A tyrosine on a β-strand stood out in this site on the target, a bacterial DUF4258 domain-containing protein. Around it lay a second tyrosine, a short arginine-rich helix and loops bearing aromatic and charged side chains. The starting minibinder, 83 residues long, met this surface mostly through its loops. All structures here were modelled, so every effect on binding is a prediction, not a measurement.

Target sequence: MYTINDFRVLNNPENIILTQHSRRRFAERNISIDDICSTINSGEIIEQYSDDHPFPSCLIMGMSNDRIIHICASIDDEMIYLITAYIPNPEKWESDWKTRRN

Starting binder sequence: MLELLVKANNMPPFSSDEEQAKLMAKAALNKFLGIDEEDLVVEEFFEVDDKTGAVGSVVRDKNGNRYLVILEDQGSAKVYRIQ

Predicted complex (target, then binder):
Amino acid sequence: MYTINDFRVLNNPENIILTQHSRRRFAERNISIDDICSTINSGEIIEQYSDDHPFPSCLIMGMSNDRIIHICASIDDEMIYLITAYIPNPEKWESDWKTRRN
Amino acid sequence: MLELLVKANNMPPFSSDEEQAKLMAKAALNKFLGIDEEDLVVEEFFEVDDKTGAVGSVVRDKNGNRYLVILEDQGSAKVYRIQ
């Protein structure tokens, strides 16, 4: 299981790994690396994914530039692996942005 | 013919990476149907919707049953039995 401090101690752009596909996706969503870092700094873990494929991960909710951002990420070898990031869809998340609608 | 078995909103948000999405499809079958992941083979993978990034996997178990797993954005998923 992760704590938010596990991410905060690594929270520099040089420690965050993105794939080329993820970089393109984040640009389309207007989410920068600075937004990712701000979200981790301000954020809290709202879900834990303890499954082993490929690594345990978690969902972080935080804020950057007055936007709520969700980040799904894992840690391996002192690097943050950024699985995905998005602005939560109000059709899928309650108004607290932490609770999934049924 | 497809029979909907599961409609879920509690999967980890997936990466659009094909290999990770295939692993997530097997994880979904394990989570919802109790099928061991080592008994599952992904036979096909395809994009469902370029705008949302939704993807589909056709997965076979050791008994020859086939499933379609649709991974949708922000942790939604659907599992169908293929007849």

The first design changed Q to L at position 74. This binder loop glutamine had rested against the target's Y86 and K92 and hydrogen-bonded to W93 and the N89 backbone, while its own backbone bonded to R100. The variant was predicted to bind far worse. No reliable placement on the target emerged, probably because leucine could not replace the amide's hydrogen bonds. The starting sequence remained the working design.

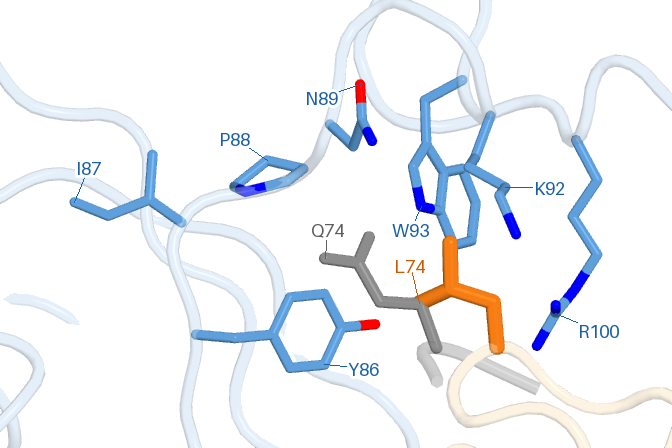
Q to L at position 74, with the old side chain gray, the new one orange and target residues, including Y86, N89 and W93, blue. In every panel, a dashed line is a polar contact in that particular model; the text follows the consensus of the predictions, so the two can differ.

Next came L to V at position 23, in the binder's first helix, where leucine had made no lasting target contact. The variant was expected to keep about the same affinity. V23 and binder M24 now touched the target's P54, while binder D73 switched its salt bridge from target K92 to R29 and binder Q74 left K92. Gains and losses apparently balanced, and L23 stayed.

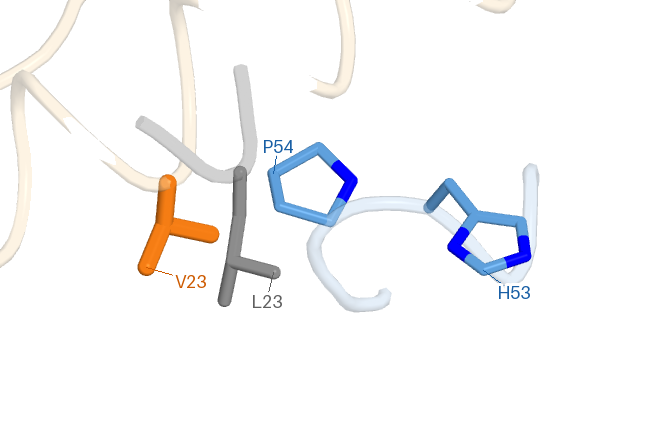
L to V at position 23, with target H53 and P54.

One design combined S to A at position 15 with Q to P at position 74. The loop serine had only grazed the target's I83, whereas the glutamine held its hydrogen-bond network. Owing to the pair, the modelled complex weakened. Its arrangement was uncertain, and neither substitution was kept. Proline's lack of polar side-chain groups was a plausible cause, though the two effects could not be separated.

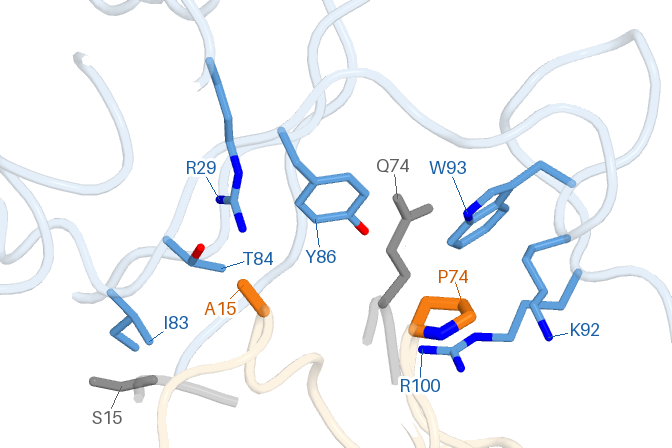
S to A at position 15 and Q to P at position 74, with target I83, Y86 and W93.

P to E at position 13 replaced a loop proline nestled among the target's Y49, C72 and Y86. The predicted effect was much weaker binding. The binder found no dependable position, and the substitution was dropped. A carboxylate presumably paid heavily for shedding water in a nonpolar pocket that had suited the compact ring.

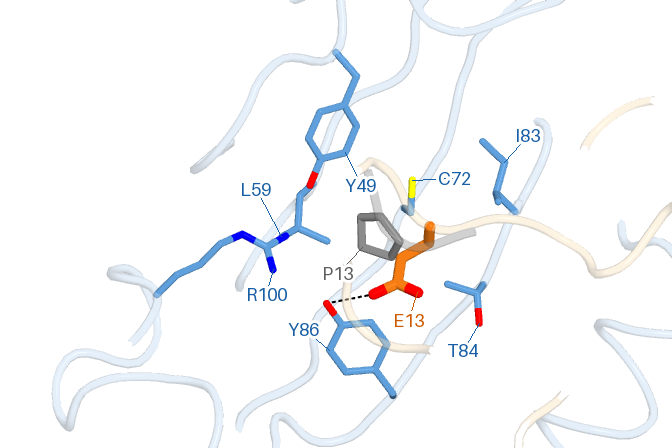
P to E at position 13, with target Y49, C72 and Y86.

N to E at position 9 altered a loop residue that bonded through its backbone to the target's R100 and through its side chain to the R101 backbone. My read of the prediction was probably no real difference in affinity. E9 merely brushed target K92, and binder E37 and D73 lost polar contacts, while binder Q74 gained a bond to the target's I87 backbone. The bonds from N9 seemed dispensable, but it was retained.

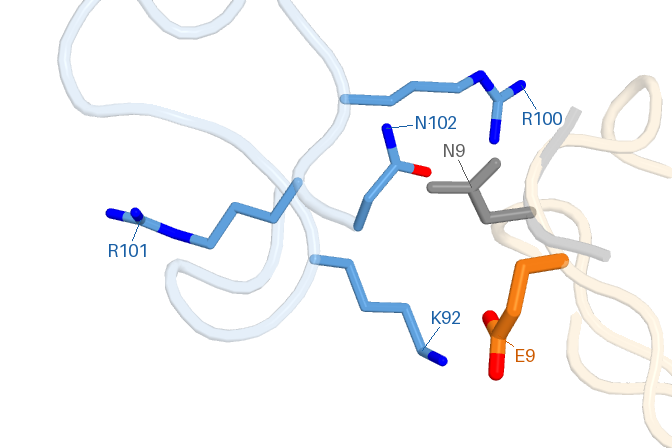
N to E at position 9, with target K92, R100 and R101.

The neighbouring substitution was N to Y at position 10, where asparagine had only skimmed the target's R100. This variant was predicted to bind worse. Tyrosine made equally little contact, and the binder even added interactions through M24, Q74 and G75. The contacts did not explain the decline, and N10 stayed.

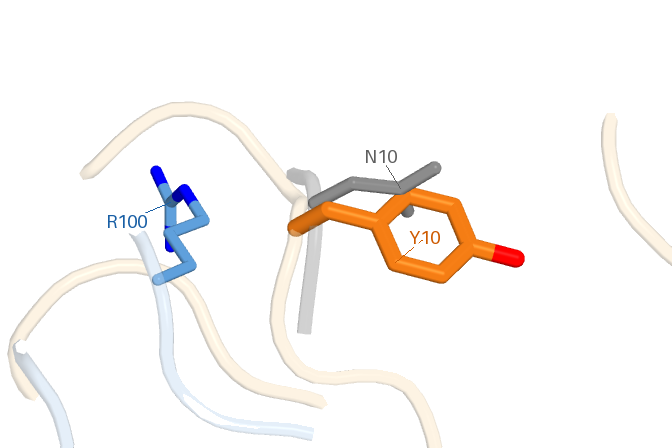
N to Y at position 10, with target R100.

Q to H at position 20 changed a residue in the binder's first helix that had leaned on the target's P54. The variant was expected to gain affinity. H20 lay against target F55, binder L23 took over at P54, and binder Q74 exchanged its contact with target K92 for a bond to the I87 backbone. The imidazole may have offered the aromatic ring a better partner. This became the working design.

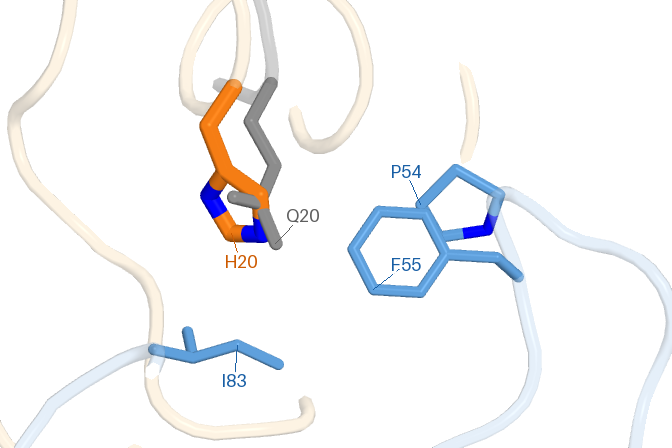
Q to H at position 20, with target P54 and F55.

M to Q at position 11 affected a loop residue whose backbone bonded to the target's R100. With this substitution, the modelled complex weakened. That bond survived, but others shifted: binder D17, E72 and G75 gained contacts while S15, D73 and Q74 lost some. Methionine may have helped support the binder's loop, although the contacts gave no clear answer. M11 was kept.

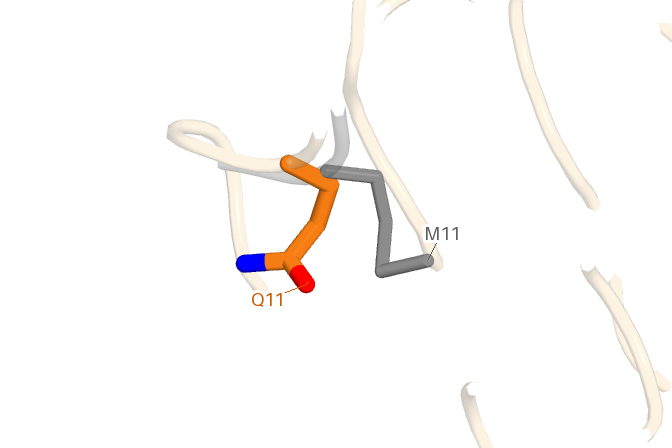
M to Q at position 11, with no target residue near enough to be drawn.

E to T at position 37 shortened a loop side chain that had both touched and hydrogen-bonded to the target's H53. The computed effect was binding neither stronger nor weaker. Threonine preserved the touch without the bond, suggesting that this bond contributed little. The working design kept E37.

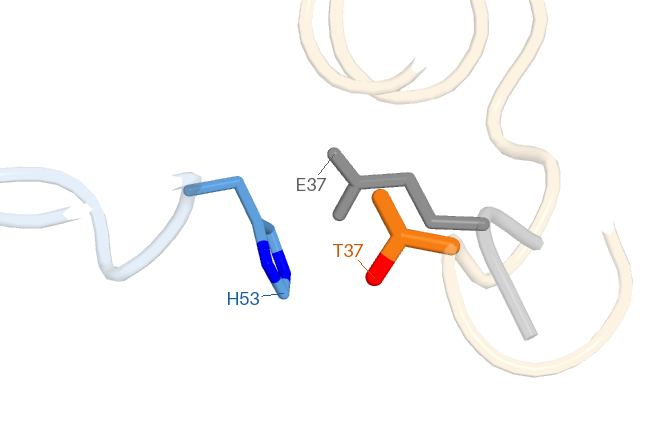
E to T at position 37, with target H53.

P to V at position 13 put a different side chain in the pocket formed by target Y49, C72 and Y86. I read the prediction as a probable loss of affinity. Valine kept those neighbours, reached target L59 and bonded through its backbone to Y49, while binder Q74 lost its bond to the target's I87. Since glutamate had also failed here, proline probably supplied a loop shape as well as a nonpolar surface, and it stayed.

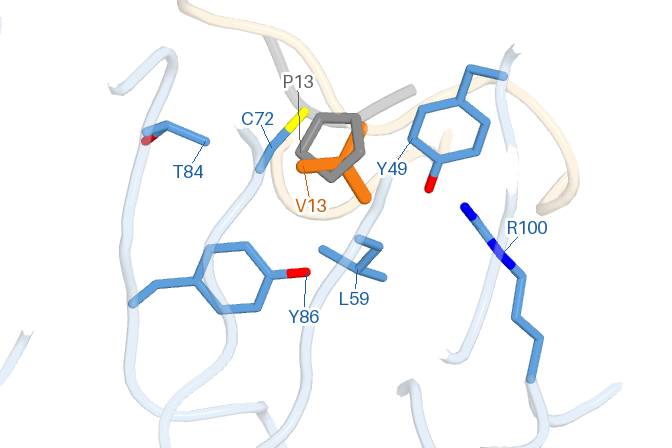
P to V at position 13, with target Y49, L59, C72 and Y86.

D to I at position 17 replaced a loop aspartate lying against the target's H21. The variant was predicted to bind about as well. Isoleucine touched both H21 and target T19, but the added contact was perhaps too exposed to matter. It was not carried forward.

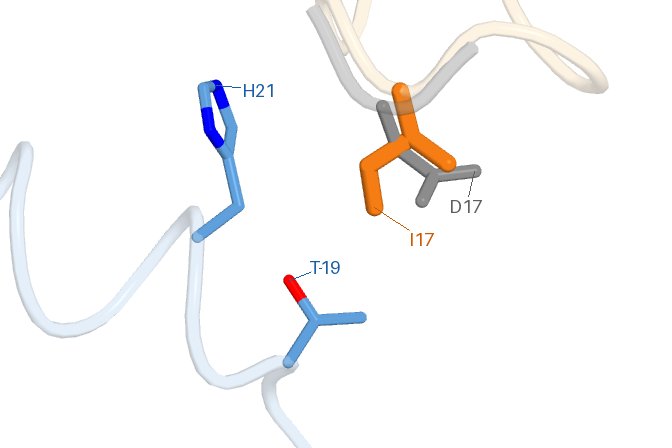
D to I at position 17, with target T19 and H21.

P to I at position 12 changed the loop proline resting on the target's Y49. The variant was expected to lose a great deal of affinity. Isoleucine still touched Y49 and also met target D52, so lost contact was not the explanation. More likely, the consecutive prolines had held the loop in a shape that fitted the target. P12 remained.

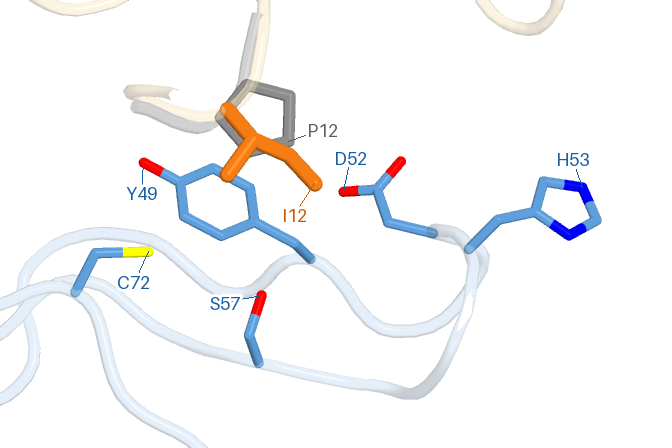
P to I at position 12, with target Y49 and D52.

N to L at position 30 concerned a site in the binder's first helix with no persistent target contact. With this substitution, the modelled complex held together about as before. Leucine reached the target's H53, but as with position 37, contact there seemed to count for little. The working design was unchanged.

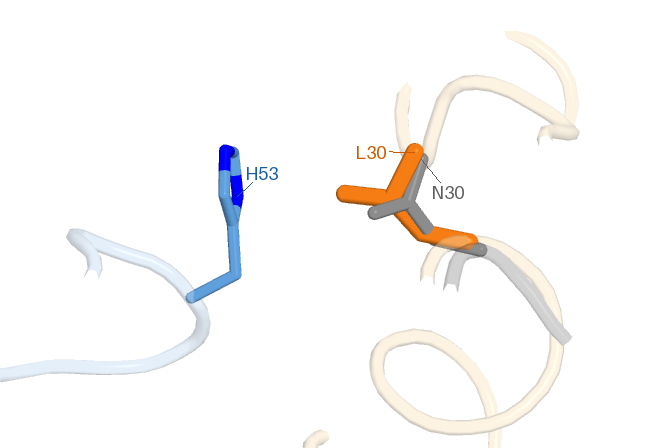
N to L at position 30, with target H53.

D to E at position 73 lengthened a loop residue that had held the target's K92 by a salt bridge and a backbone hydrogen bond. The predicted effect was much stronger binding. E73 instead formed salt bridges with target R25 and R29 and a hydrogen bond with T84, while binder E72 took up K92. Binder D17 also gained a bond, and S15 and Q74 each gave up a contact. The extra methylene probably let the carboxylate reach both helix arginines. This became the working design.

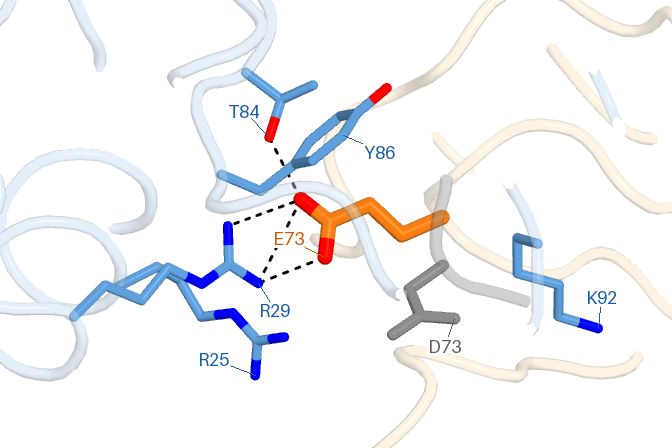
D to E at position 73, with target R25, R29, T84 and K92.

K to E at position 78 reversed a charge on a binder strand that had no regular contact with the target. My read of the model was probably no real change in affinity. E78 also stayed clear, presumably too distant for its charge to matter, though binder E73 settled against target T84. K78 was retained.

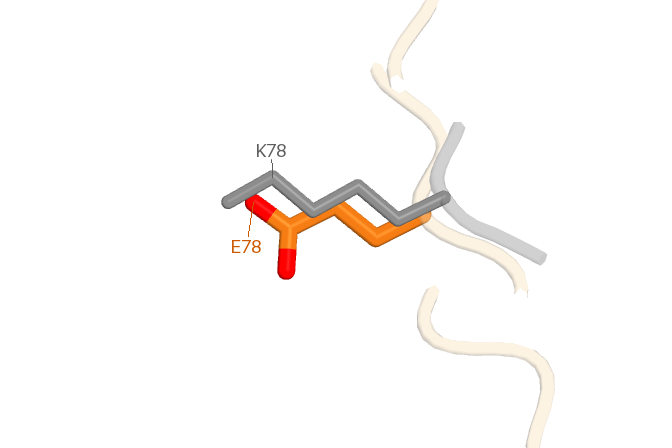
K to E at position 78, with no target residue close enough to be drawn.

Q to H at position 74 returned to the glutamine that lay on target Y86 and bonded to N89, W93 and R100. The variant was predicted to bind far worse. Histidine kept the Y86 contact and the backbone bond to R100 but lost the bonds to N89 and W93. Polarity alone seemed insufficient without glutamine's reach and geometry, so Q74 stayed.

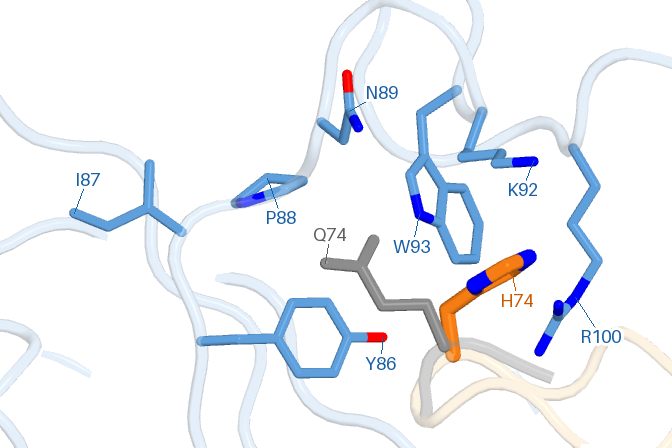
Q to H at position 74, with target Y86, N89 and W93.

Another design paired P to E at position 12 with E to D at position 73. The proline had touched target Y49 and D52, and the glutamate had engaged R25, R29 and T84. The variant was expected to lose much of its affinity. E12 put a negative charge beside target D52, and D73 retained only the R29 bridge. Binder D17 and D50 also lost their hold on target H21 and R25, respectively. Repulsion, a looser loop and shorter reach could all have contributed, and both substitutions were discarded.

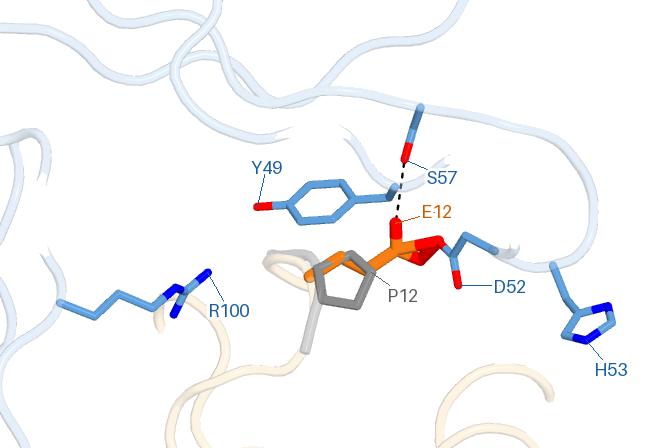
P to E at position 12, with target Y49, D52 and H53.

Q to E at position 74 exchanged the amide bonded to target N89 and W93 for a carboxylate. With this substitution, the modelled complex stayed about as stable. Glutamate reproduced those bonds, the Y86 contact and the backbone bond to R100. Taken with leucine, proline and histidine, this suggested that the site needed a hydrogen-bond acceptor of glutamine's length and shape, charged or not. The working design kept Q74.

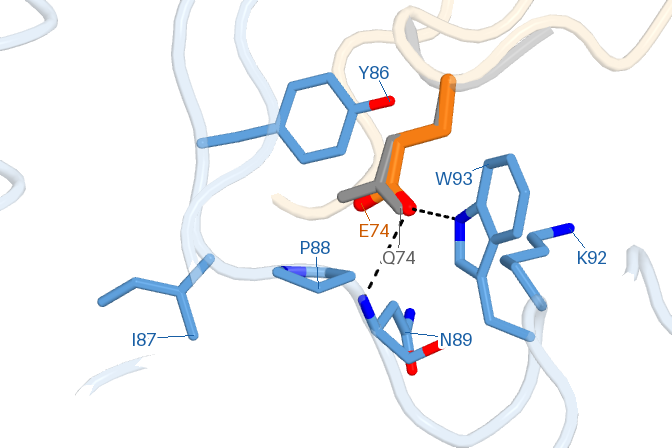
Q to E at position 74, with target Y86, N89 and W93.

S to P at position 16 came together with A to G at position 21. The loop serine had hydrogen-bonded to the target's H21, and the helix alanine had made no sustained contact. The predicted effect was stronger binding. P16 lay against target R25, binder S15 bonded to that arginine, and binder E73 touched target Y86, while G21 stayed out of contact. Binder D17 lost its bond to H21 and D50 its bridge to R25. A stiffer loop may have helped, but neither substitution was tested alone. Both were carried forward.

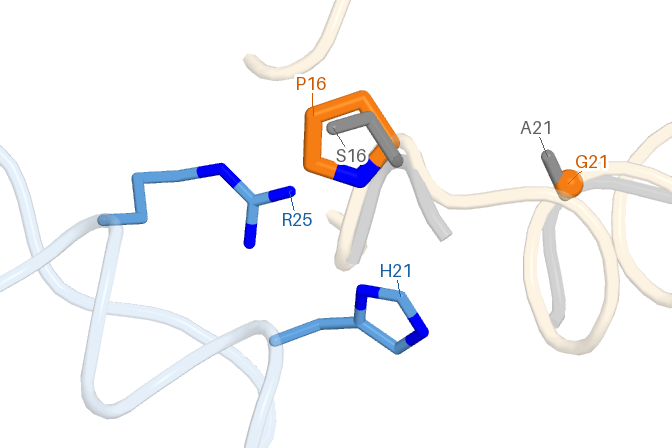
S to P at position 16 and A to G at position 21, with target H21 and R25.

That design was the best overall and was predicted to bind far better than the start, with a confidently modelled interface. It carried P16, H20, G21 and E73, although in its final model H20 showed no steady target contact and E73 bridged to target R29 without R25.

Final binder sequence: MLELLVKANNMPPFSPDEEHGKLMAKAALNKFLGIDEEDLVVEEFFEVDDKTGAVGSVVRDKNGNRYLVILEEQGSAKVYRIQ

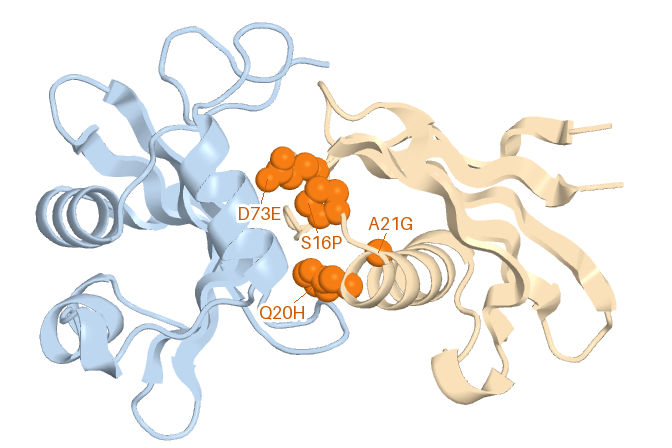
The final complex, with the target pale blue, the binder pale orange and side chains that differ from the start as orange spheres.

The predictions favored a binder anchored on and around the target's Y86. They preferred prolines at binder positions 12 and 13, the first on target Y49 and the second among Y49, L59, C72 and Y86. Position 74 needed glutamine or glutamate to reach target W93 and the N89 backbone. Position 73 did best with glutamate, long enough to engage the target's helix arginines and T84, leaving binder E72 to pair with K92. Histidine at 20 was favored, as were proline at 16 and glycine at 21 as a pair, and N10 and M11 were best left alone.

Changes at binder positions 9, 17, 23, 30, 37 and 78 made little predicted difference, even when they added contact. The things to avoid were replacing either anchoring proline, even with another nonpolar residue, putting charge in the tyrosine pocket or probably an acid beside target D52, shortening E73, and giving position 74 a side chain unable to keep its hydrogen bonds.